# Side-chain changes in a minibinder for a nucleotidyltransferase domain protein

The target is a bacterial nucleotidyltransferase domain-containing protein.

Target sequence: MPRAATPLGEKDFLRGPDSSVPRGSVPIEDVYRQIAEFAREAGARRVILFGSRARGTNRPKSDIDLAIEGCPDFYALYDRLQDELWSLLELDIVNLDGHVSDELRREIARDGKVLYESEDA

Starting binder sequence: SPAKAYARYTTVLKSQILELYPERREEIEEYVEKVLKEAKKKFPKGPAREVLRFMKRELKKLLRELRQ

Modelled complex:
């Protein structure tokens, strides 16, 4: 994955936008990095990309499908992802600690790509 | 420098919409200008988090209209 040169997140807004605000389209890899950063700050154990983007069958307009595991305050992370991510793509977010069908769990296990995983502590 | 921040945020978000719907440039630019004007009225001093939240919400409405 190419490393993004431009940091993302709300602290860049607070320090001023001229050196850190992305130009034009934000590469999807930078969006995934931002998701991982939000997950780390929220104390989640794991965030998994699934669906068409994880399979590589997506279109540019495809949603971002995320499964979140072990998040102490799932709804705070959910809201932050919806409001502060540098992407206008729709997010479909599943809480793996809640009720999730066996079919969906199998899809996530089959196709999922880990965007973030904390150390076991 | 809040005006410069608003302009830059607007440019980034507008570019994302234009990349998806380049044939709708005039409509997108008009809508983005309206959203920017409203954001400056609602959040003249920020904070940046609230500005981004507001602008994303309004621009997602545009995206939903463009998808049909």
């Amino acid at each position: 994955m190419p490393r993004a040169a431009t940091p993302l997140g709300e602290k860049d807004f607070l320090r001023g936008p001229d050196s850190s605000v992305p130009r034009g389209s934000v590469p999807i890899e930078d969006v995934y990095r931002q998701i991982a950063e939000f997950a780390r700050e929220a104390g989640a154990r794991r965030v998994i990309l699934f669906g068409s983007r994880a399979r590589g069958t997506n279109r540019p307009k495809s949603d971002i499908d995320l499964a979140i595991e072990g998040c102490p305050d799932f709804y705070a992370l959910y809201d932050r992802l919806q409001d502060e991510l540098w992407s206008l793509l729709e997010l479909d977010i599943v809480n793996l600690d809640g009720h999730v069908s066996d079919e969906l769990r199998r899809e996530i296990a089959r196709d999922g790509k880990v965007l973030y995983e904390s150390e076991d502590a | 420098s809040p005006a410069k921040a608003y302009a830059r945020y607007t440019t980034v978000l507008k570019s994302q919409i234009l990349e998806l719907y380049p044939e709708r440039r005039e409509e997108i630019e008009e809508y983005v200008e309206k959203v920017l004007k409203e954001a400056k009225k609602k959040f003249p001093k920020g904070p940046a988090r609230e500005v981004l939240r507001f602008m994303k919400r309004e621009l997602k409405k545009l995206l939903r209209e463009l998808r049909q």

None of these binders has been made or assayed, so every structure and binding effect described here is a prediction.

1. The first mutant is R53N+L59E. In helix 3 of the starting binder, Arg53 forms a salt bridge with target Asp83, and Leu59 rests against target Leu88. With both changes, predicted affinity falls sharply. The mutant cannot be placed reliably on the target. Losing an ion pair or putting a charge beside a leucine could each be costly, but this pairing cannot separate the two. The starting design remains the parent, the best design so far on which each mutant is built.

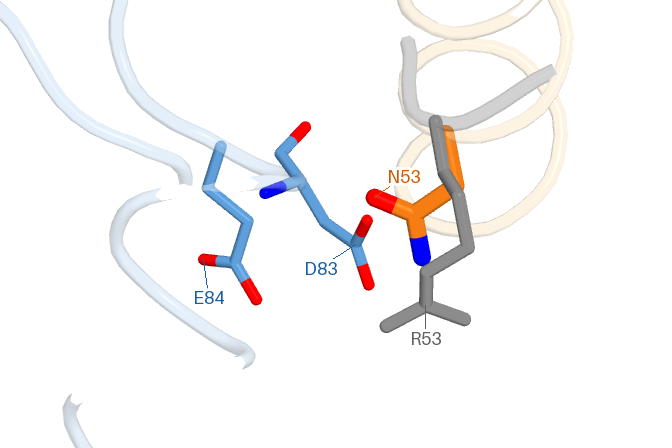
R53N laid onto the parent's pose near target Asp83 and Glu84, with the old side chain gray, the new one orange and target residues blue. These views use one predicted model apiece and draw its polar contacts as dashes; a bond that most other predictions lack is treated as absent in the text.

2. Y21F removes the hydroxyl from binder Tyr21, a loop residue lying against target Lys61. The change is predicted to be detrimental, and the parent is kept. No dependable binding geometry emerges, so the contacts cannot explain why this small alteration matters here.

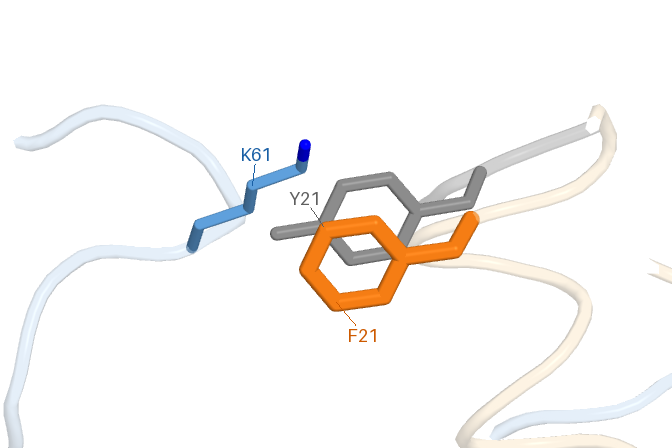
Y21F beside target Lys61.

3. V12N+Q16S alters helix 1, where binder Val12 touches target Pro22 and Trp86, and binder Gln16 hydrogen-bonds to the backbone of target Trp86 and Leu88. Interaction with the target is expected to be strongly disfavoured, and both changes are dropped. The bound arrangement is uncertain. Asparagine may be too polar for its neighbours, serine may be too short to reach the backbone, or both.

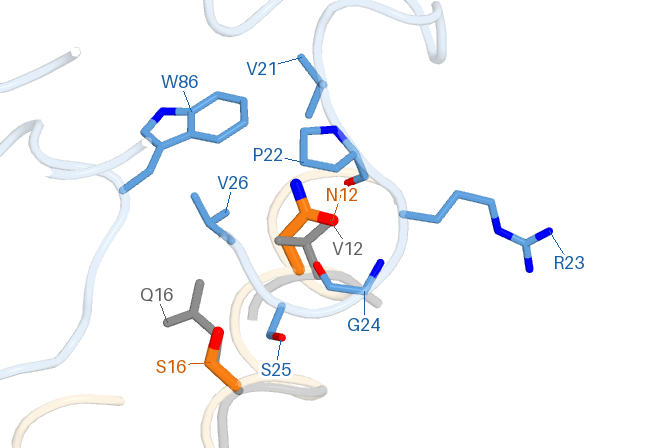
V12N+Q16S with target Val21 through Val26 and Trp86.

4. K56L replaces binder Lys56 in helix 3, which hydrogen-bonds to the backbone of target Gln82, Leu85 and Ser87 while lying along Asp83 and Leu88. This mutant underperforms the parent in modelled binding and is set aside. Its position on the target is unresolved, but the likely loss is the ammonium group, since a leucine side chain has nothing to donate to backbone carbonyls.

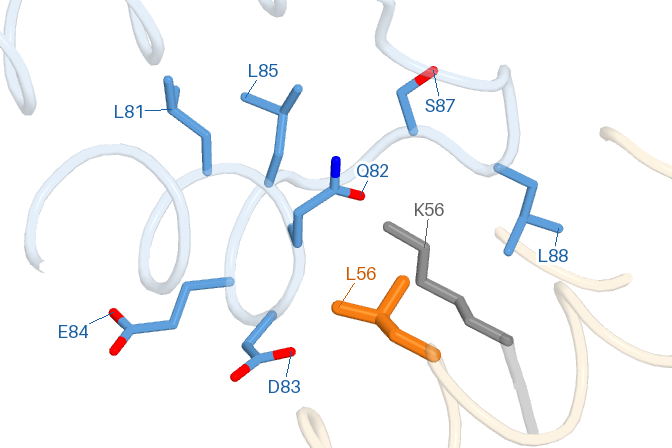
K56L among target Gln82, Asp83, Leu85, Ser87 and Leu88.

5. Y9I exchanges an aromatic ring in helix 1 for a smaller, branched side chain. Binder Tyr9 contacts target Phe13 and Trp86. Introduced into the binder, isoleucine gives a greatly improved predicted affinity, and this mutant becomes the parent. Ile9 retains only the contact with target Trp86. A compact hydrophobe may fit beside the indole more comfortably than tyrosine, although the contacts alone do not account for the gain.

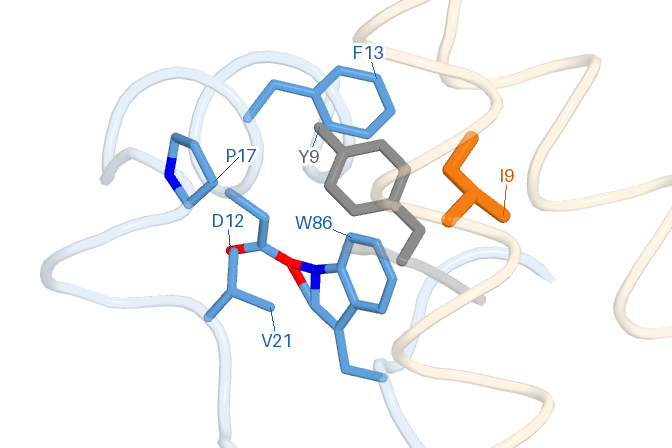
Y9I near target Phe13, Val21 and Trp86.

6. R67K swaps one positive residue for another at the end of helix 3, where binder Arg67 only grazes target Glu90. Affinity is predicted to stay about where it is, so the parent stands. Binder Lys67 brushes target Asp63 and Glu90, apparently too loosely for the choice of cation to matter.

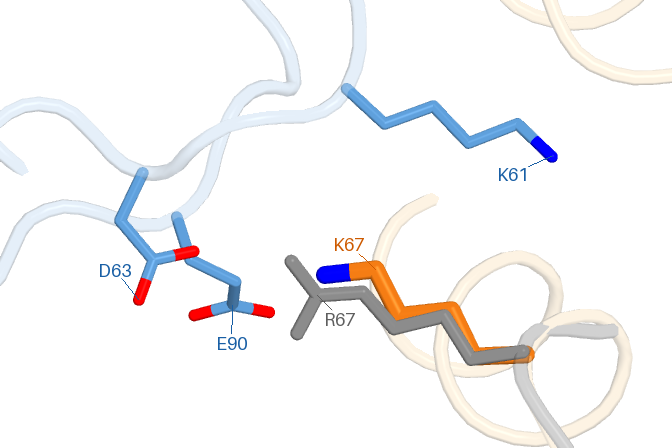
R67K near target Lys61, Asp63 and Glu90.

7. Y21Q+K56M replaces binder Tyr21, which leans on target Lys61, and binder Lys56, which bonds to the target backbone at Gln82, Leu85 and Ser87. The computed verdict is severely detrimental, and neither change is kept. There is no trustworthy model of the complex. Methionine approaches lysine in length but lacks its hydrogen-bond donors, which would agree with K56L, though losing the ring at position 21 may also contribute.

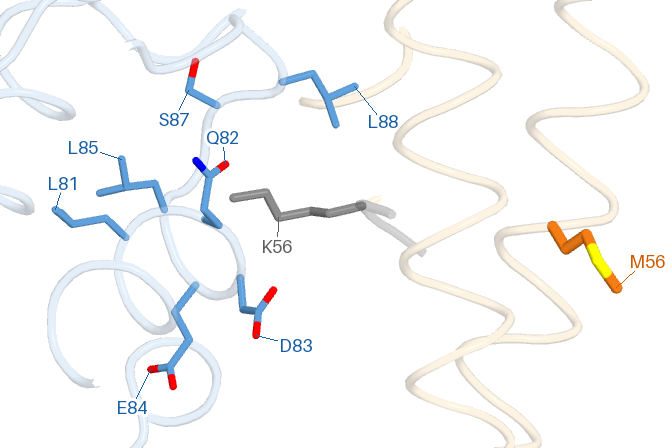
K56M laid onto the parent's pose, with target Gln82, Asp83, Leu85, Ser87 and Leu88.

8. A5L enlarges binder Ala5, a helix 1 residue with no persistent target contact. The modelled interaction is essentially unaffected, and alanine stays. Leucine finds no lasting partner either, so its extra hydrophobic surface probably goes unused.

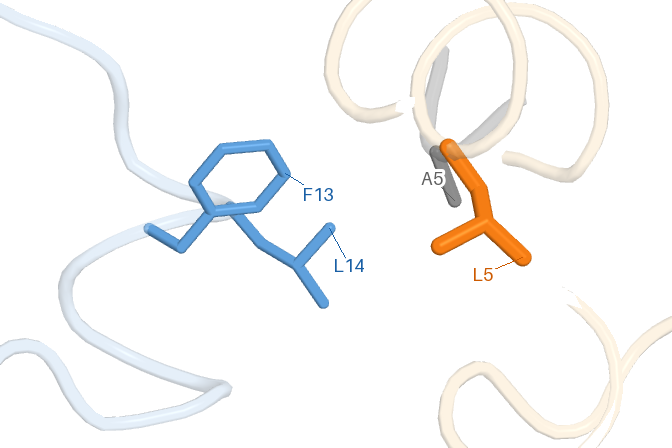
A5L with target Phe13 and Leu14.

9. R8T shortens binder Arg8 in helix 1, which skims target Phe13 through Gly16, Ser20 and Val21. The mutant roughly matches the parent in predicted binding and is not carried forward. Binder Thr8 settles against target Val21, and binder Lys60 gains a hydrogen bond to the backbone of target Gln82. The arginine's glancing contacts seem easy to replace.

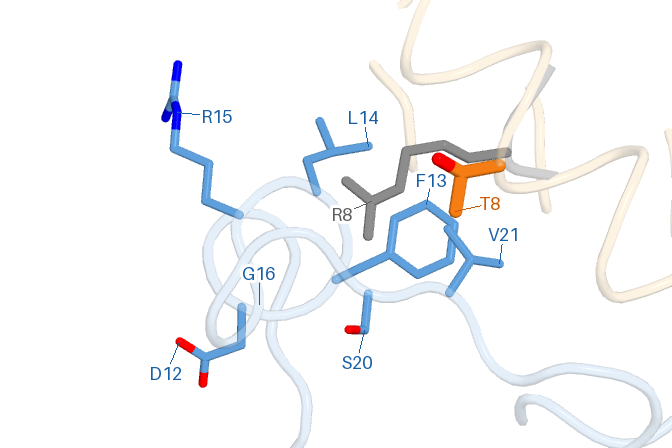
R8T near target Phe13 through Gly16, Ser20 and Val21.

10. K56Y puts an aromatic ring in place of binder Lys56, which bonds to the target backbone and lies against target Asp83, Leu85 and Leu88. The change leaves predicted affinity badly compromised, so lysine is retained. No convincing bound structure results. Tyrosine can donate a hydrogen bond, but a neutral hydroxyl on a rigid ring is probably a poor substitute for a flexible cation among carbonyls.

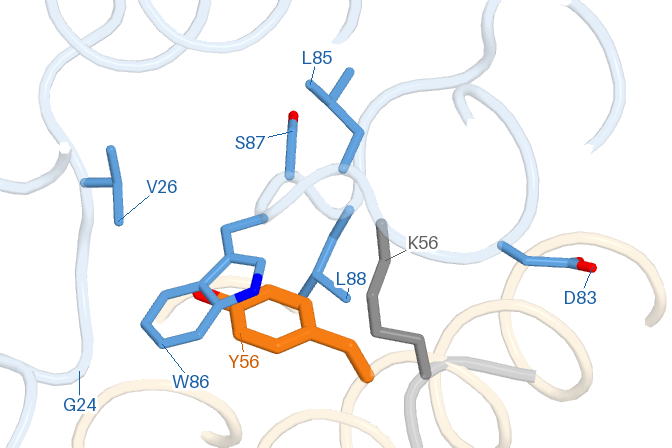
K56Y with target Asp83 and Leu85 through Leu88.

11. I17L moves the branch point of binder Ile17, a helix 1 residue touching target Leu88. With leucine here, affinity is expected to rise substantially, and the mutant becomes the parent. Binder Leu17 still meets target Leu88. Elsewhere, binder Ala5 now touches target Leu14, binder Arg8 bonds to that residue's backbone, and binder Gln16 trades its bond to the target Trp86 backbone for one to Ser87. Leucine's shape and greater helix propensity may help the whole helix seat itself.

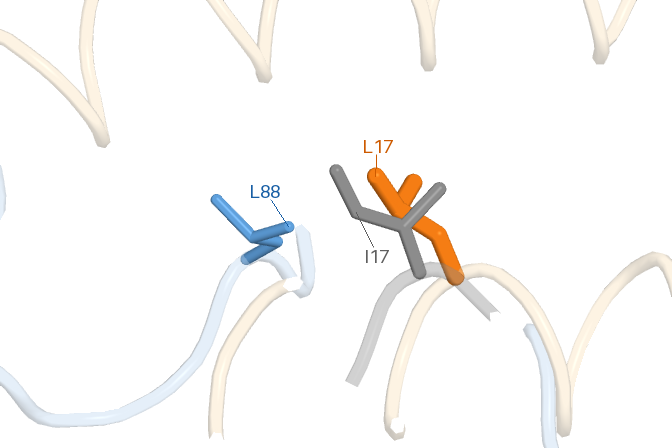
I17L beside target Leu88.

12. K60H changes binder Lys60 in helix 3, which hydrogen-bonds to both the side chain and backbone of target Gln82 and flanks Leu88. The change is predicted to be of little consequence, and the parent is kept. Histidine holds only the contact with target Leu88. Gains and losses elsewhere may balance: binder Arg67 forms a salt bridge with target Glu90, for example, while binder Ala48 and Arg49 leave target Phe13.

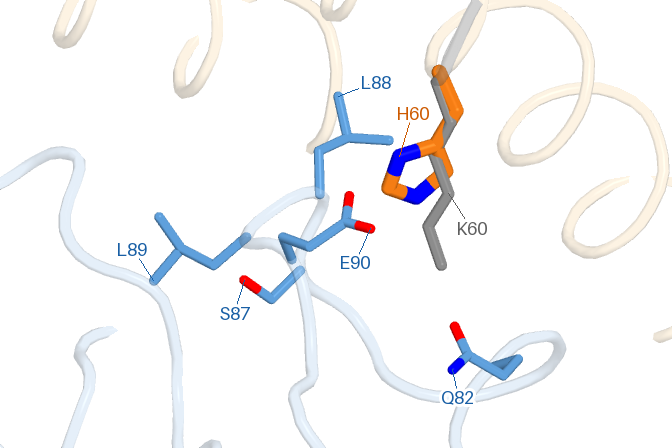
K60H with target Gln82 and Ser87 through Glu90.

13. Y21F+L63F introduces two phenylalanines, replacing binder Tyr21 beside target Lys61 and binder Leu63, in helix 3, beside target Leu88. Interaction with the target is predicted to be favoured, and both changes pass into the new parent. Binder Phe21 stays against target Lys61, while binder Phe63 reaches target Leu89 and Glu90. Binder Arg8 and Arg64 also gain contacts with target Arg15 and Glu90, respectively. Since Y21F alone is unfavourable in the starting design, the larger side chain at 63 is a plausible contributor, but neither change is isolated in this background.

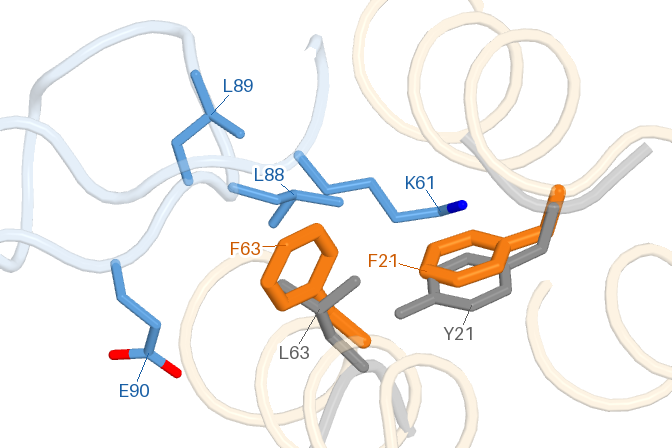
Y21F+L63F with target Lys61, Leu88, Leu89 and Glu90.

14. R8N revisits binder Arg8, which now bonds to the backbone of target Arg15 and lies against Arg15, Pro22 and Trp86. This mutant is about level with the parent in computed binding, so arginine remains. Binder Asn8 bonds to the backbone of target Leu14 instead. Together with R8T, this suggests that several polar side chains can find a partner here.

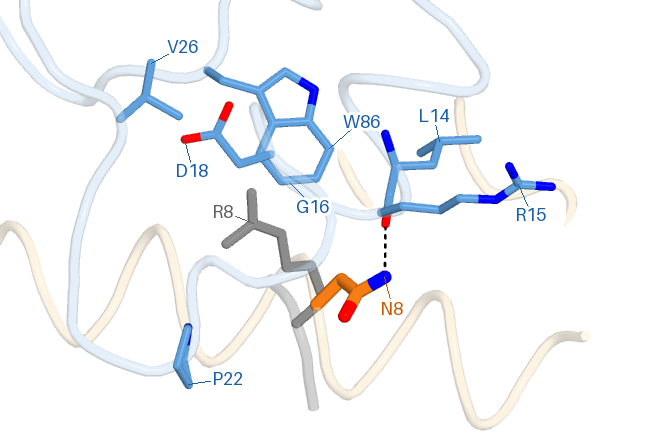
R8N near target Leu14, Arg15, Pro22 and Trp86.

15. R53E reverses the charge of binder Arg53, a salt-bridge partner of target Asp83. Predicted affinity is largely conserved, and the parent is unchanged. Binder Glu53 still touches target Asp83, despite their like charges. The original bridge therefore seems to contribute little, perhaps because water screens it. That casts more suspicion on L59E in the first mutant, although both the parent and the replacement at 53 differ.

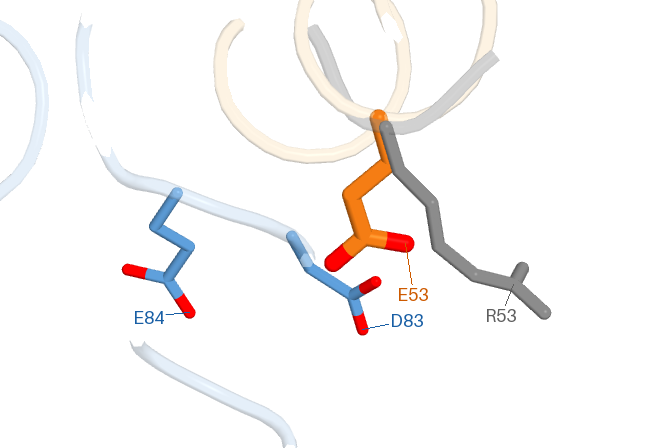
R53E beside target Asp83 and Glu84.

16. L20F enlarges binder Leu20, which meets target Pro60 and Lys61 at the end of helix 1. With this change, affinity is expected to decrease, and leucine is kept. Binder Phe20 preserves those contacts, reaches target Leu89 and bonds through its backbone to target Lys61. Other hydrogen bonds appear too, but binder Gln16 loses its contact with target Ser25 and its bond to Ser87, and binder Phe63 leaves target Glu90. The ring may gain its contacts by displacing better ones.

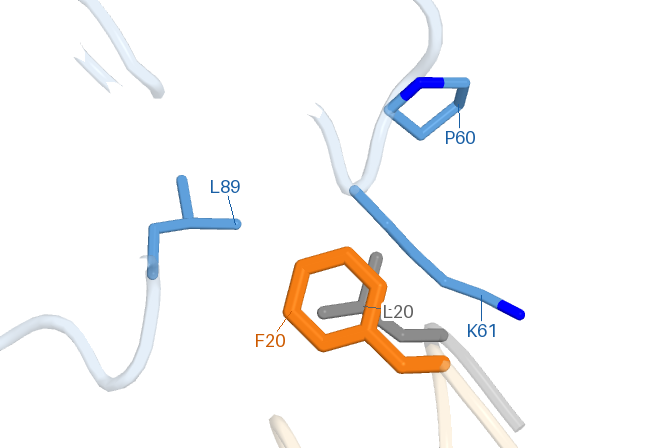
L20F with target Pro60, Lys61 and Leu89.

17. L13K places a charge in helix 1, where binder Leu13 sits against target Leu88. The predicted effect is strongly detrimental, and the parent stands. Binder Lys13 still touches target Leu88 and adds hydrogen bonds to the backbone of target Leu85 and Trp86. However, binder Lys56 no longer rests on target Leu85, and binder Lys60 loses its bond to the side chain of target Gln82. The new bonds probably cannot repay the cost of burying another cation near binder Lys56.

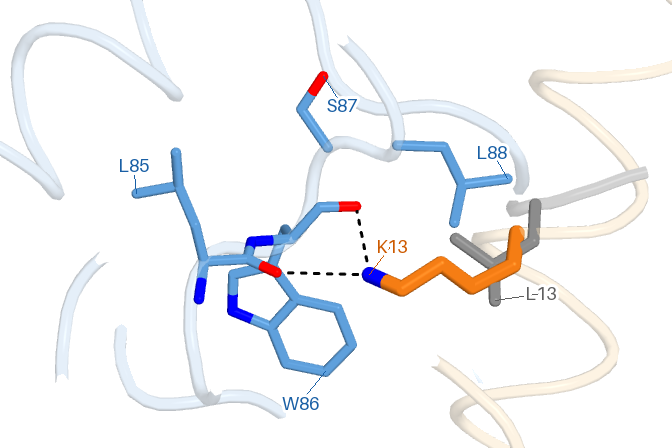
L13K beside target Leu85 through Leu88.

The best design overall is mutant 13, which carries Y9I+I17L+Y21F+L63F and is predicted to bind far better than the starting binder.

Final binder sequence: SPAKAYARITTVLKSQLLELFPERREEIEEYVEKVLKEAKKKFPKGPAREVLRFMKRELKKLFRELRQ

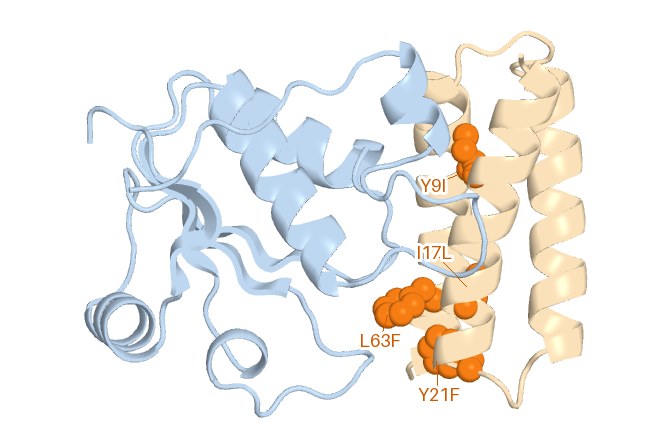
The final complex, with the target pale blue, the binder pale orange and the side chains of Y9I+I17L+Y21F+L63F as orange spheres.

The predictions favour a binder that meets target Trp86 and Leu88 with aliphatic side chains. Binder Ile9, Val12 and Leu52 cover the tryptophan, while binder Leu13, Leu17 and Leu59 gather around the leucine. Shape appears to matter as much as hydrophobicity, since the largest predicted gains come from isoleucine at 9 and leucine at 17. Beside this core, the models favour leucine at 20 and phenylalanines at 21 and 63, the latter two supported only as a pair.

Among the binder's polar residues, Lys56 has the clearest support: it bonds to the target backbone, and every mutant lacking it is predicted to bind less well. Binder Gln16 also reaches the backbone and seems worth keeping, though it is changed only alongside Val12. Binder positions 5, 8, 53, 60 and 67 tolerate the single changes tried. The predictions argue against lysine at 13, phenylalanine at 20 and uncharged replacements at 56 and, less certainly, against polar residues at 12, 21 and 59.